The target is FliS, a bacterial flagellar secretion chaperone, and the binder is a 63-residue minibinder.

Target sequence: MTGPGQPDSYRKTQIDTATPETLILMLYDGALRFMGQAEEAFTERNMERISNLLVKIQAIFTELLTALDKEKGGEISTNLERLYLFFLEKLADANVRKDPEPMRQIRPLVEDLRNTWAEAIRIHAKNTGSPGQPPPPKPRLNVAA

Starting binder sequence: MTRLERLKEKAKGFEDDGVIQFGILFIAAFEQNLKRDDSPELRALVEEAVENVYESLEREVSQ

This is the structural model for those sequences.
């Protein structure tokens, strides 16, 4: 009979076993989903909902920013950092002004980044040749958060 | 041959390098974005990012 049966959170267990690329893709998909909901909130002029959604999107890009590994990513990680900081500025501007245009401006780039990761993940799995091959666990990361 | 086509050609043999592979996909997507809808601030940022990634990958594949 073991002491504790399950981890504190099934969500933590899923995150700990996911590849870095998969976690990043999930964050991008969440950001895009919240952007769609924020667009609706702007149409409804629901200012509290707008603010809540924009803050959630900012939190996602903050997480992506902290997850960058400049040692492994090199110049690409440096350029992603600059893009994420730009996105955070535009999302803050959209929230302060209650104006959807700064969010609309960055959304196509967020879509492009998401699709780039999705394609890179797809190519990587094909090149390794085995759909059953799990990625190695990585030293992570945001365990303190 | 375009700059991107030359980079892809030199990157043959690096298919398992995720940084190089992602960088090529990044360049392809963001060069197309530059041709669509331009805010001057966003365009300048994306142009610089694309050039930085080109230079980095060109160094990597030329070892």

The site is a helical surface of FliS on which the hydrophobic I76, L83, F86, L109 and L113 lie among polar and charged residues such as N79, R82, K90 and D112. The binder meets it with its second and third helices and nearby loops. All structures and binding effects described here are inferred by computation, not observed in experiments. Each trial mutates the incumbent, the best design so far, and is compared with it.

Problem: What does V53K, in the binder's third helix, do to the starting design?

Solution: The mutant is predicted to bind worse. V53 rests against the target's I76, whereas with lysine the model cannot place the binder reliably. A charged side chain probably makes a poor partner for isoleucine. The starting design remains the incumbent.

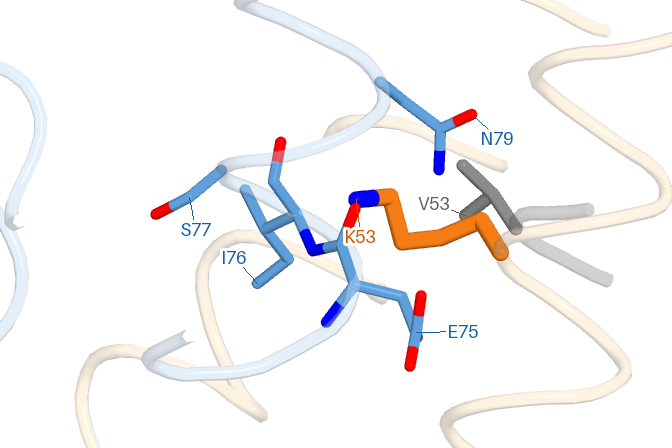
V53K near target E75, I76 and N79, with the old side chain in gray, the new one in orange and target residues in blue. These views use one predicted model apiece and draw its polar contacts as dashes; the text counts only contacts that most of the models share.

Problem: How does L57A, further along the same helix, compare?

Solution: It ranks worse and is dropped. L57 has no consistent contact with the target, yet the alanine version yields no trustworthy complex. The contacts do not explain this, though leucine may support the binder's own fold.

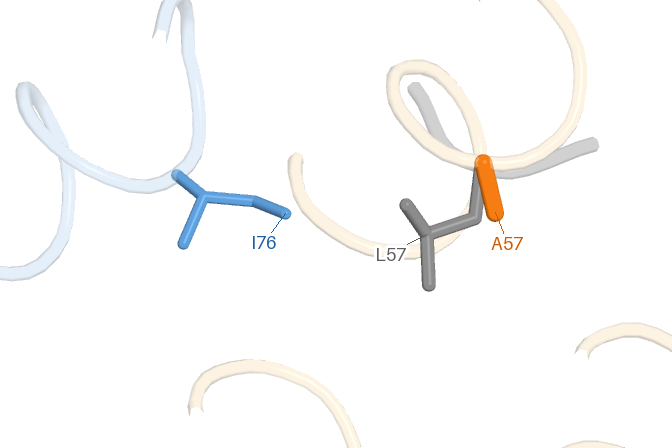
L57A beside target I76.

Problem: What follows from A49V, in the middle of the third helix?

Solution: Predicted binding is much stronger. Valine lies against the target's N79, as alanine did, and the binder's V53 now reaches N79 too. The binder gives up a backbone hydrogen bond between its E15 and target N127, along with L45's contact with target R82. The two added methyl groups plausibly fill spare room and give a closer fit. A49V becomes the incumbent.

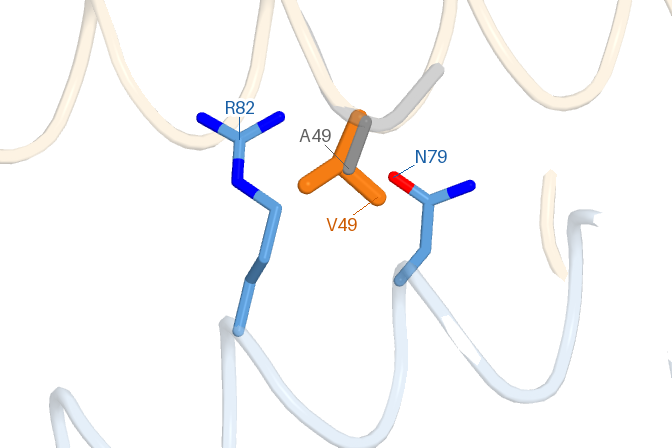
A49V with target N79 and R82.

Problem: How does E41Y, near the start of the third helix, fare?

Solution: It scores below the incumbent and is set aside. E41 touches the target's F86 and forms a salt bridge with K90. Tyrosine keeps the F86 contact but has no charge to pair with lysine, and the hydrogen bond from binder S39 to target Q105 also disappears. The ring apparently does not repay these polar losses.

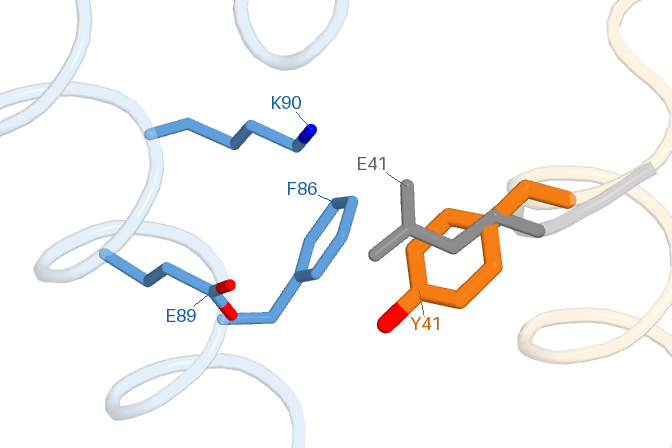
E41Y with target F86, E89 and K90.

Problem: What is the effect of F22E in the binder's second helix?

Solution: Predicted binding is far weaker, so F22 stays. Its ring nestles among the target's I76, T116, W117 and P131, and with glutamate no dependable binding arrangement emerges. The likely cost is twofold: a large nonpolar contact is lost, and a charge is placed where it would have to shed water.

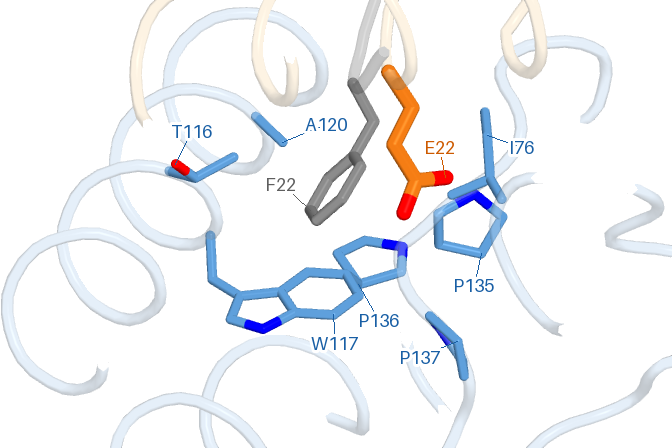
F22E with target I76, T116, W117 and A120.

Problem: What happens with L42F in the third helix?

Solution: This design ranks much worse and is discarded. L42 spans the target's F86 and L109, while phenylalanine leaves F86 and lies against Q105 and L109. The binder's R36 also trades its salt bridge with target D112 for a contact with P108. The rigid ring seems to fit poorly enough to disturb the neighboring loop.

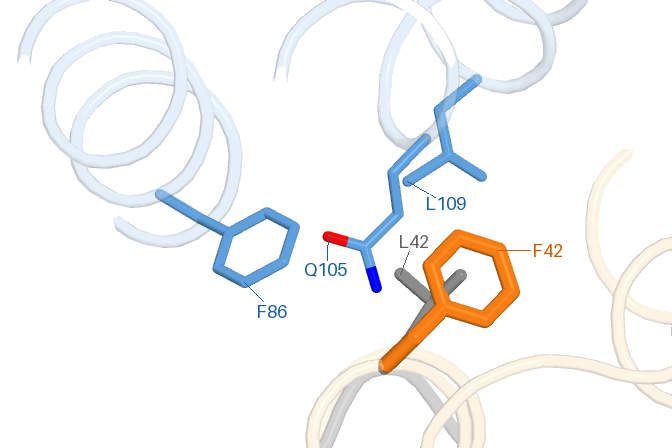
L42F with target F86, Q105 and L109.

Problem: Where does G18P, early in the second helix, leave the design?

Solution: It is predicted to bind worse, and glycine is kept. G18 only grazes the target's T128 and G129, while proline makes firmer contact with G129. That does not account for the decline, which may instead come from proline's constraint on the backbone.

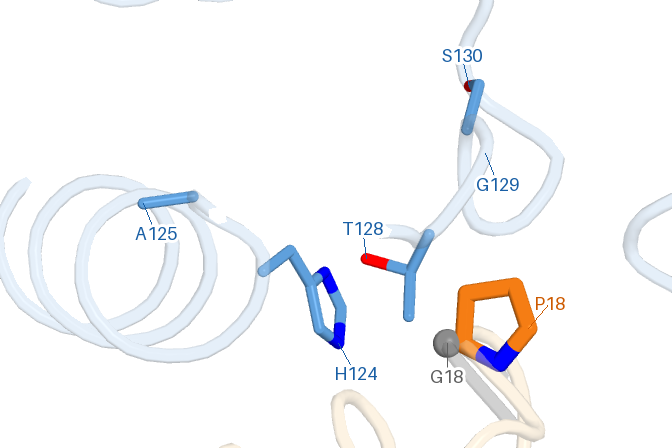
G18P with target H124, T128 and G129.

Problem: What does R36N do in the loop between the second and third helices?

Solution: The mutant scores below the incumbent, which stands. R36 forms a salt bridge with the target's D112, but the shorter, neutral asparagine makes no lasting contact with the target. Both reach and positive charge probably matter here.

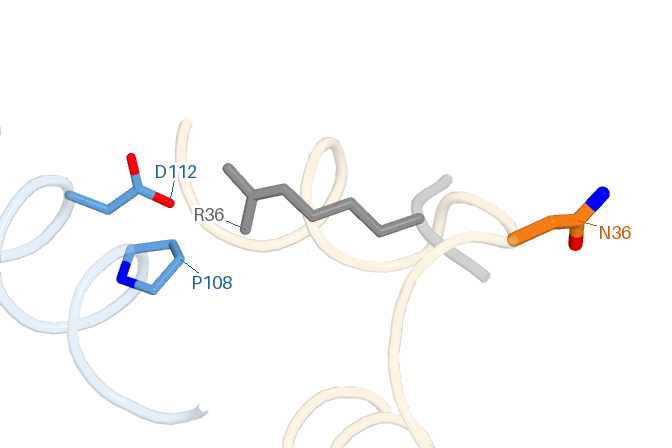
R36N with target P108 and D112.

Problem: How does the second helix respond to A29L?

Solution: The result ranks far worse and is not kept. A29 just brushes the target's D112 and T116, and with leucine the binder's placement becomes uncertain. A light contact need not mean free space: the helices may pass too closely here to admit a larger side chain.

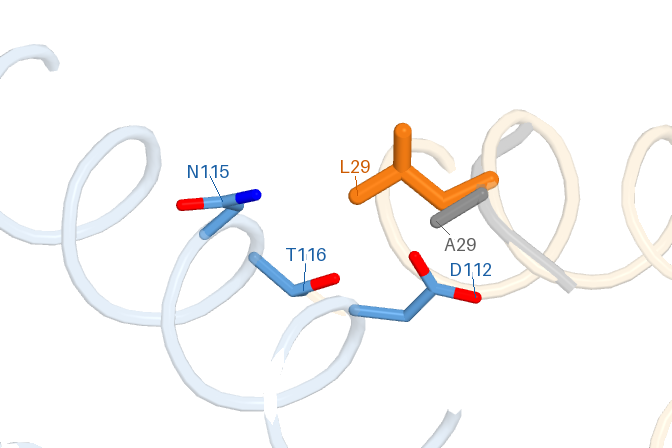
A29L with target D112, N115 and T116.

Problem: What comes of L25K, one helical turn earlier?

Solution: Predicted binding is much weaker, so L25 stays. Leucine covers the target's E119 and A120. Lysine touches E119 and I123, loses A120 and forms no salt bridge with the glutamate. The position appears to need nonpolar cover despite the acidic neighbor.

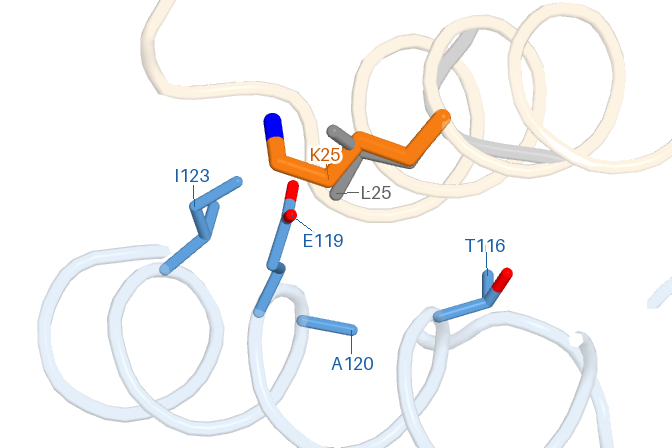
L25K with target E119, A120 and I123.

Problem: Back in the third helix, how does V49S compare?

Solution: It scores far below the incumbent and is dropped. Serine still touches the target's N79, but the binder's V53 no longer does, undoing a contact that arrived with valine. Serine's hydroxyl gains no hydrogen bond to the target. Together with the alanine result, this suggests that nonpolar bulk is what counts.

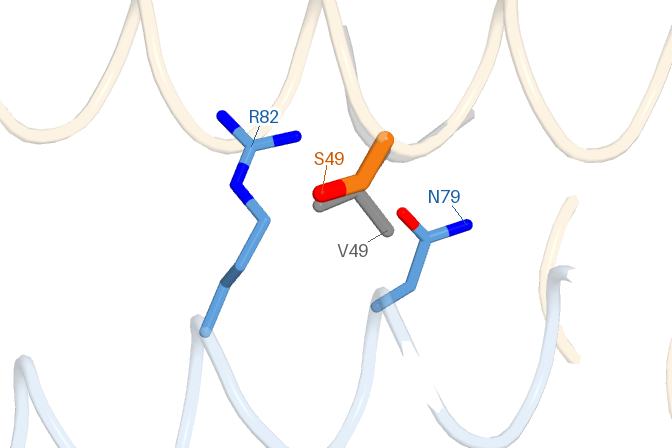
V49S with target N79 and R82.

Problem: And what about V49L at the same position?

Solution: It ranks about level with the incumbent, so valine is retained. Leucine extends from the target's N79 to R82 and L83 and adds a backbone hydrogen bond with N79. In exchange, binder L45 loses target L83, while N52 loses its hydrogen bond to N79 and V53 its contact there. The gains and losses seem to cancel.

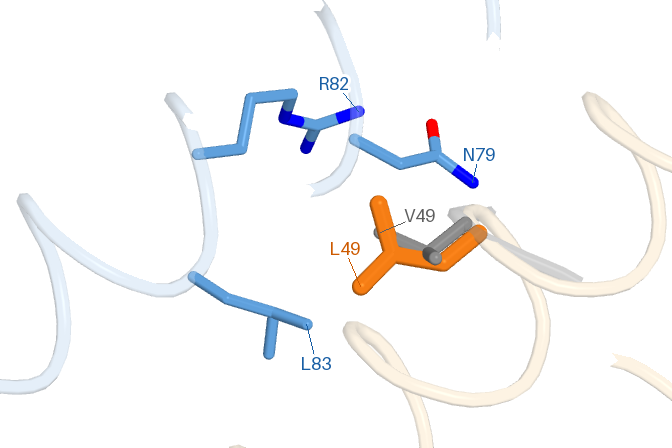
V49L with target N79, R82 and L83.

Problem: What does F26Y, in the middle of the second helix, bring?

Solution: The design is predicted to bind far worse and is discarded. F26 sits against the target's L83 and L113, whereas the tyrosine version has no reliably modelled complex. The added hydroxyl probably brings unwelcome length and polarity into a tight hydrophobic spot.

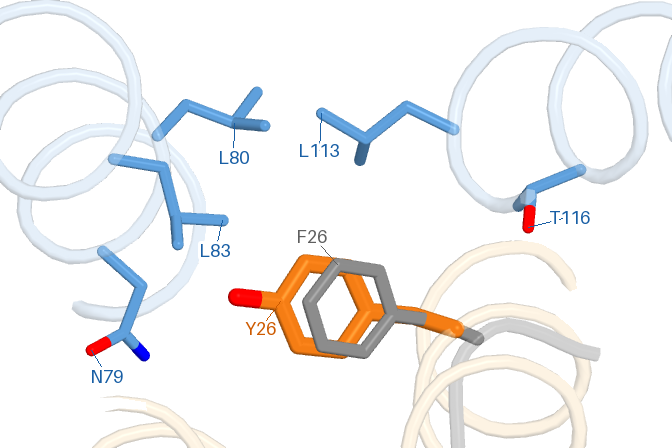
F26Y with target L80, L83 and L113.

Problem: How does F26L fare at that position?

Solution: Predicted binding is much stronger. Leucine leaves the target's L83 and only lightly touches L113 and T116. Around it, binder V49 gains L83 and L25 gains I123, while F22 loses target P131, F30 loses D112 and L42 loses L109. Contacts alone do not explain the gain, but both mutations here are consistent with an aromatic ring crowding the interface. The incumbent is now A49V+F26L.

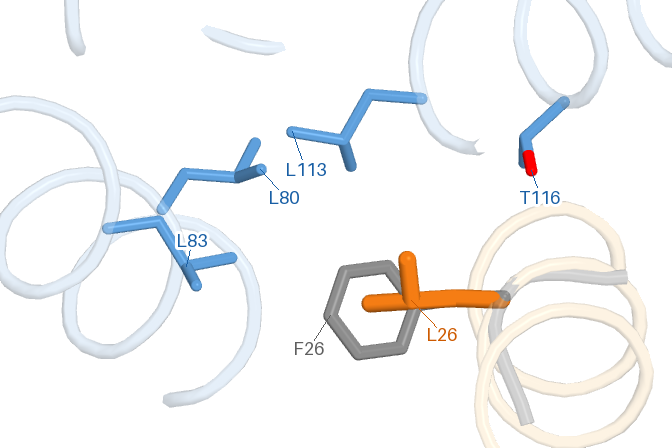
F26L with target L83, L113 and T116.

Problem: What is the effect of D16N in the loop before the second helix?

Solution: Predicted binding is essentially unchanged, and the incumbent keeps its aspartate. Neither side chain engages the target consistently, so removing this charge seems to matter little.

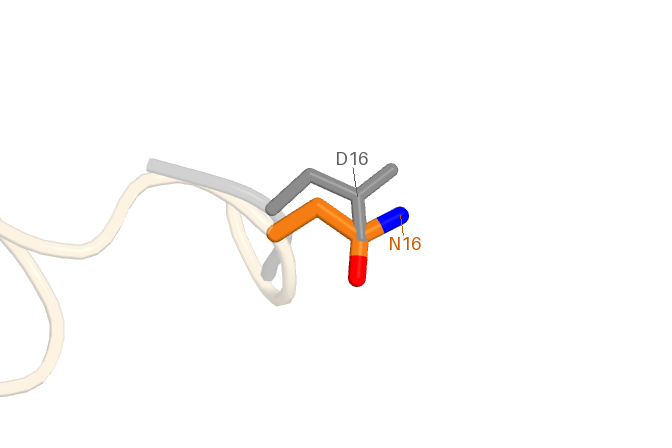
D16N, with no target residue close enough to be drawn.

Problem: What happens with F30Y in the second helix?

Solution: It ranks much worse and is set aside. F30 meets the target's L83, L109 and L113. Tyrosine swaps L113 for D112 and forms a hydrogen bond to the backbone of L109. Elsewhere, binder L42 gains target L109 and V53 gains N79, while L25 loses I123. The new hydrogen bond presumably cannot offset a larger, more polar side chain among leucines.

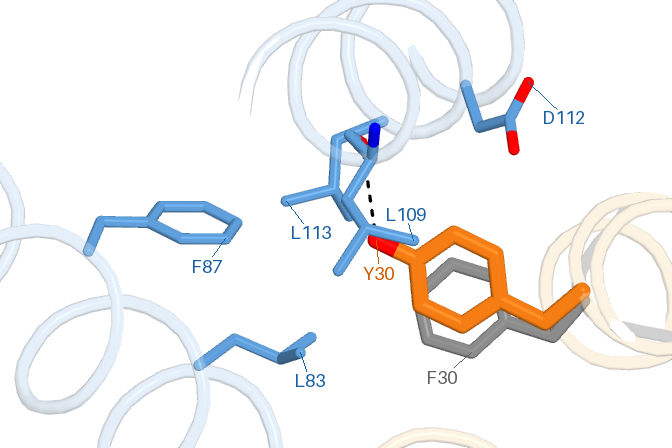
F30Y with target L83, L109, D112 and L113.

Problem: How does F30L compare at the same position?

Solution: It is predicted to bind better. Of the ring's target partners, L83, L109 and L113, leucine keeps only a glancing contact with L109. Binder L45 picks up target R82 and V53 picks up N79, while V46 loses L109. As at position 26, a smaller nonpolar residue may let the helices settle more comfortably. A49V+F26L+F30L becomes the incumbent.

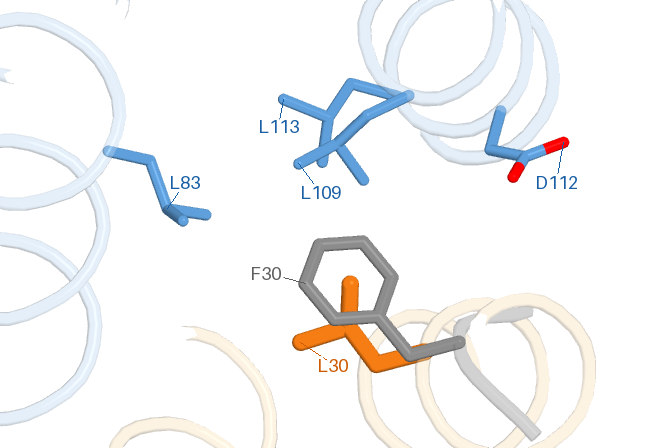
F30L with target L83, L109 and L113.

Problem: What does N33I, late in the second helix, do?

Solution: The mutant scores far below the incumbent and is dropped. N33 hydrogen-bonds to the target's D112, while isoleucine leans on L109 instead. The binder's R36 also loses its salt bridge with D112 and touches P108. Leaving the aspartate without these polar partners probably costs more than the hydrophobic contact returns.

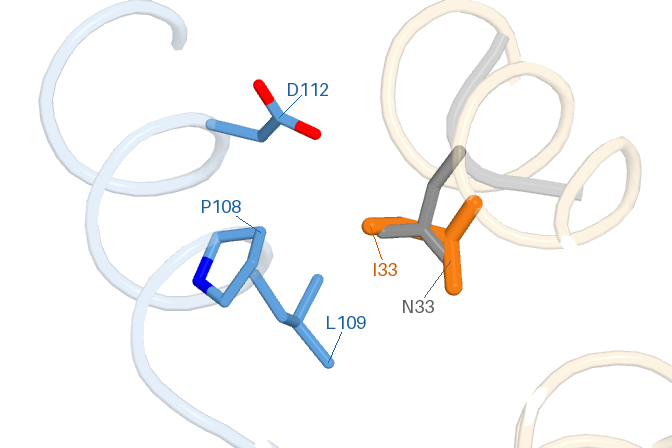
N33I with target P108, L109 and D112.

The best design overall is A49V+F26L+F30L. It is predicted to bind far better than the starting design, and its interface is modelled with confidence.

Final binder sequence: MTRLERLKEKAKGFEDDGVIQFGILLIAALEQNLKRDDSPELRALVEEVVENVYESLEREVSQ

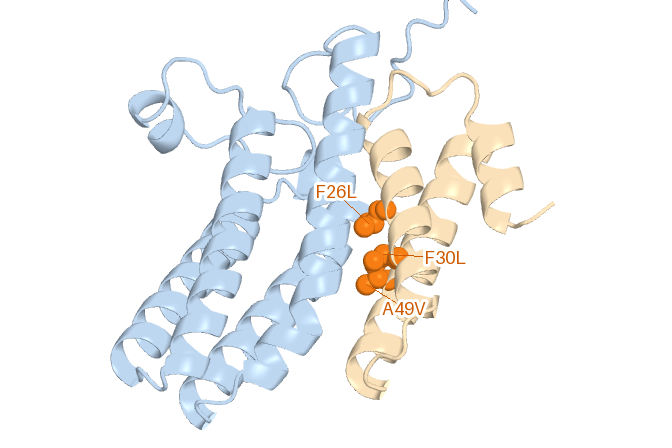
The whole final complex, with the target in pale blue, the binder in pale orange and the side chains that differ from the start as orange spheres.

Against FliS, the predictions favor a well-fitted nonpolar center. On the binder's second helix, that means F22 against target I76, L80, T116 and W117, and L25 over E119 and A120. Positions 26 and 30 do better with leucine than with either aromatic residue tried, and position 29 prefers alanine to leucine. On the third helix, the favored residues are L42 against target F86, valine or leucine at 49 against N79 and L83, and V53 against I76. Binder V19, L45, E48, N52 and S56 also contribute contacts, though no trial tests them.

Around that center, the predictions favor matched polar partners: binder N33 and R36 for target D112, and E41 for K90. They disfavor charge at binder positions 22, 25 and 53, hydroxyls at 26, 30 and 49, extra bulk at 29 and 42, proline at 18 and alanine in place of L57. In these models, a side chain's fit with its neighbors matters more than how much of the target it touches.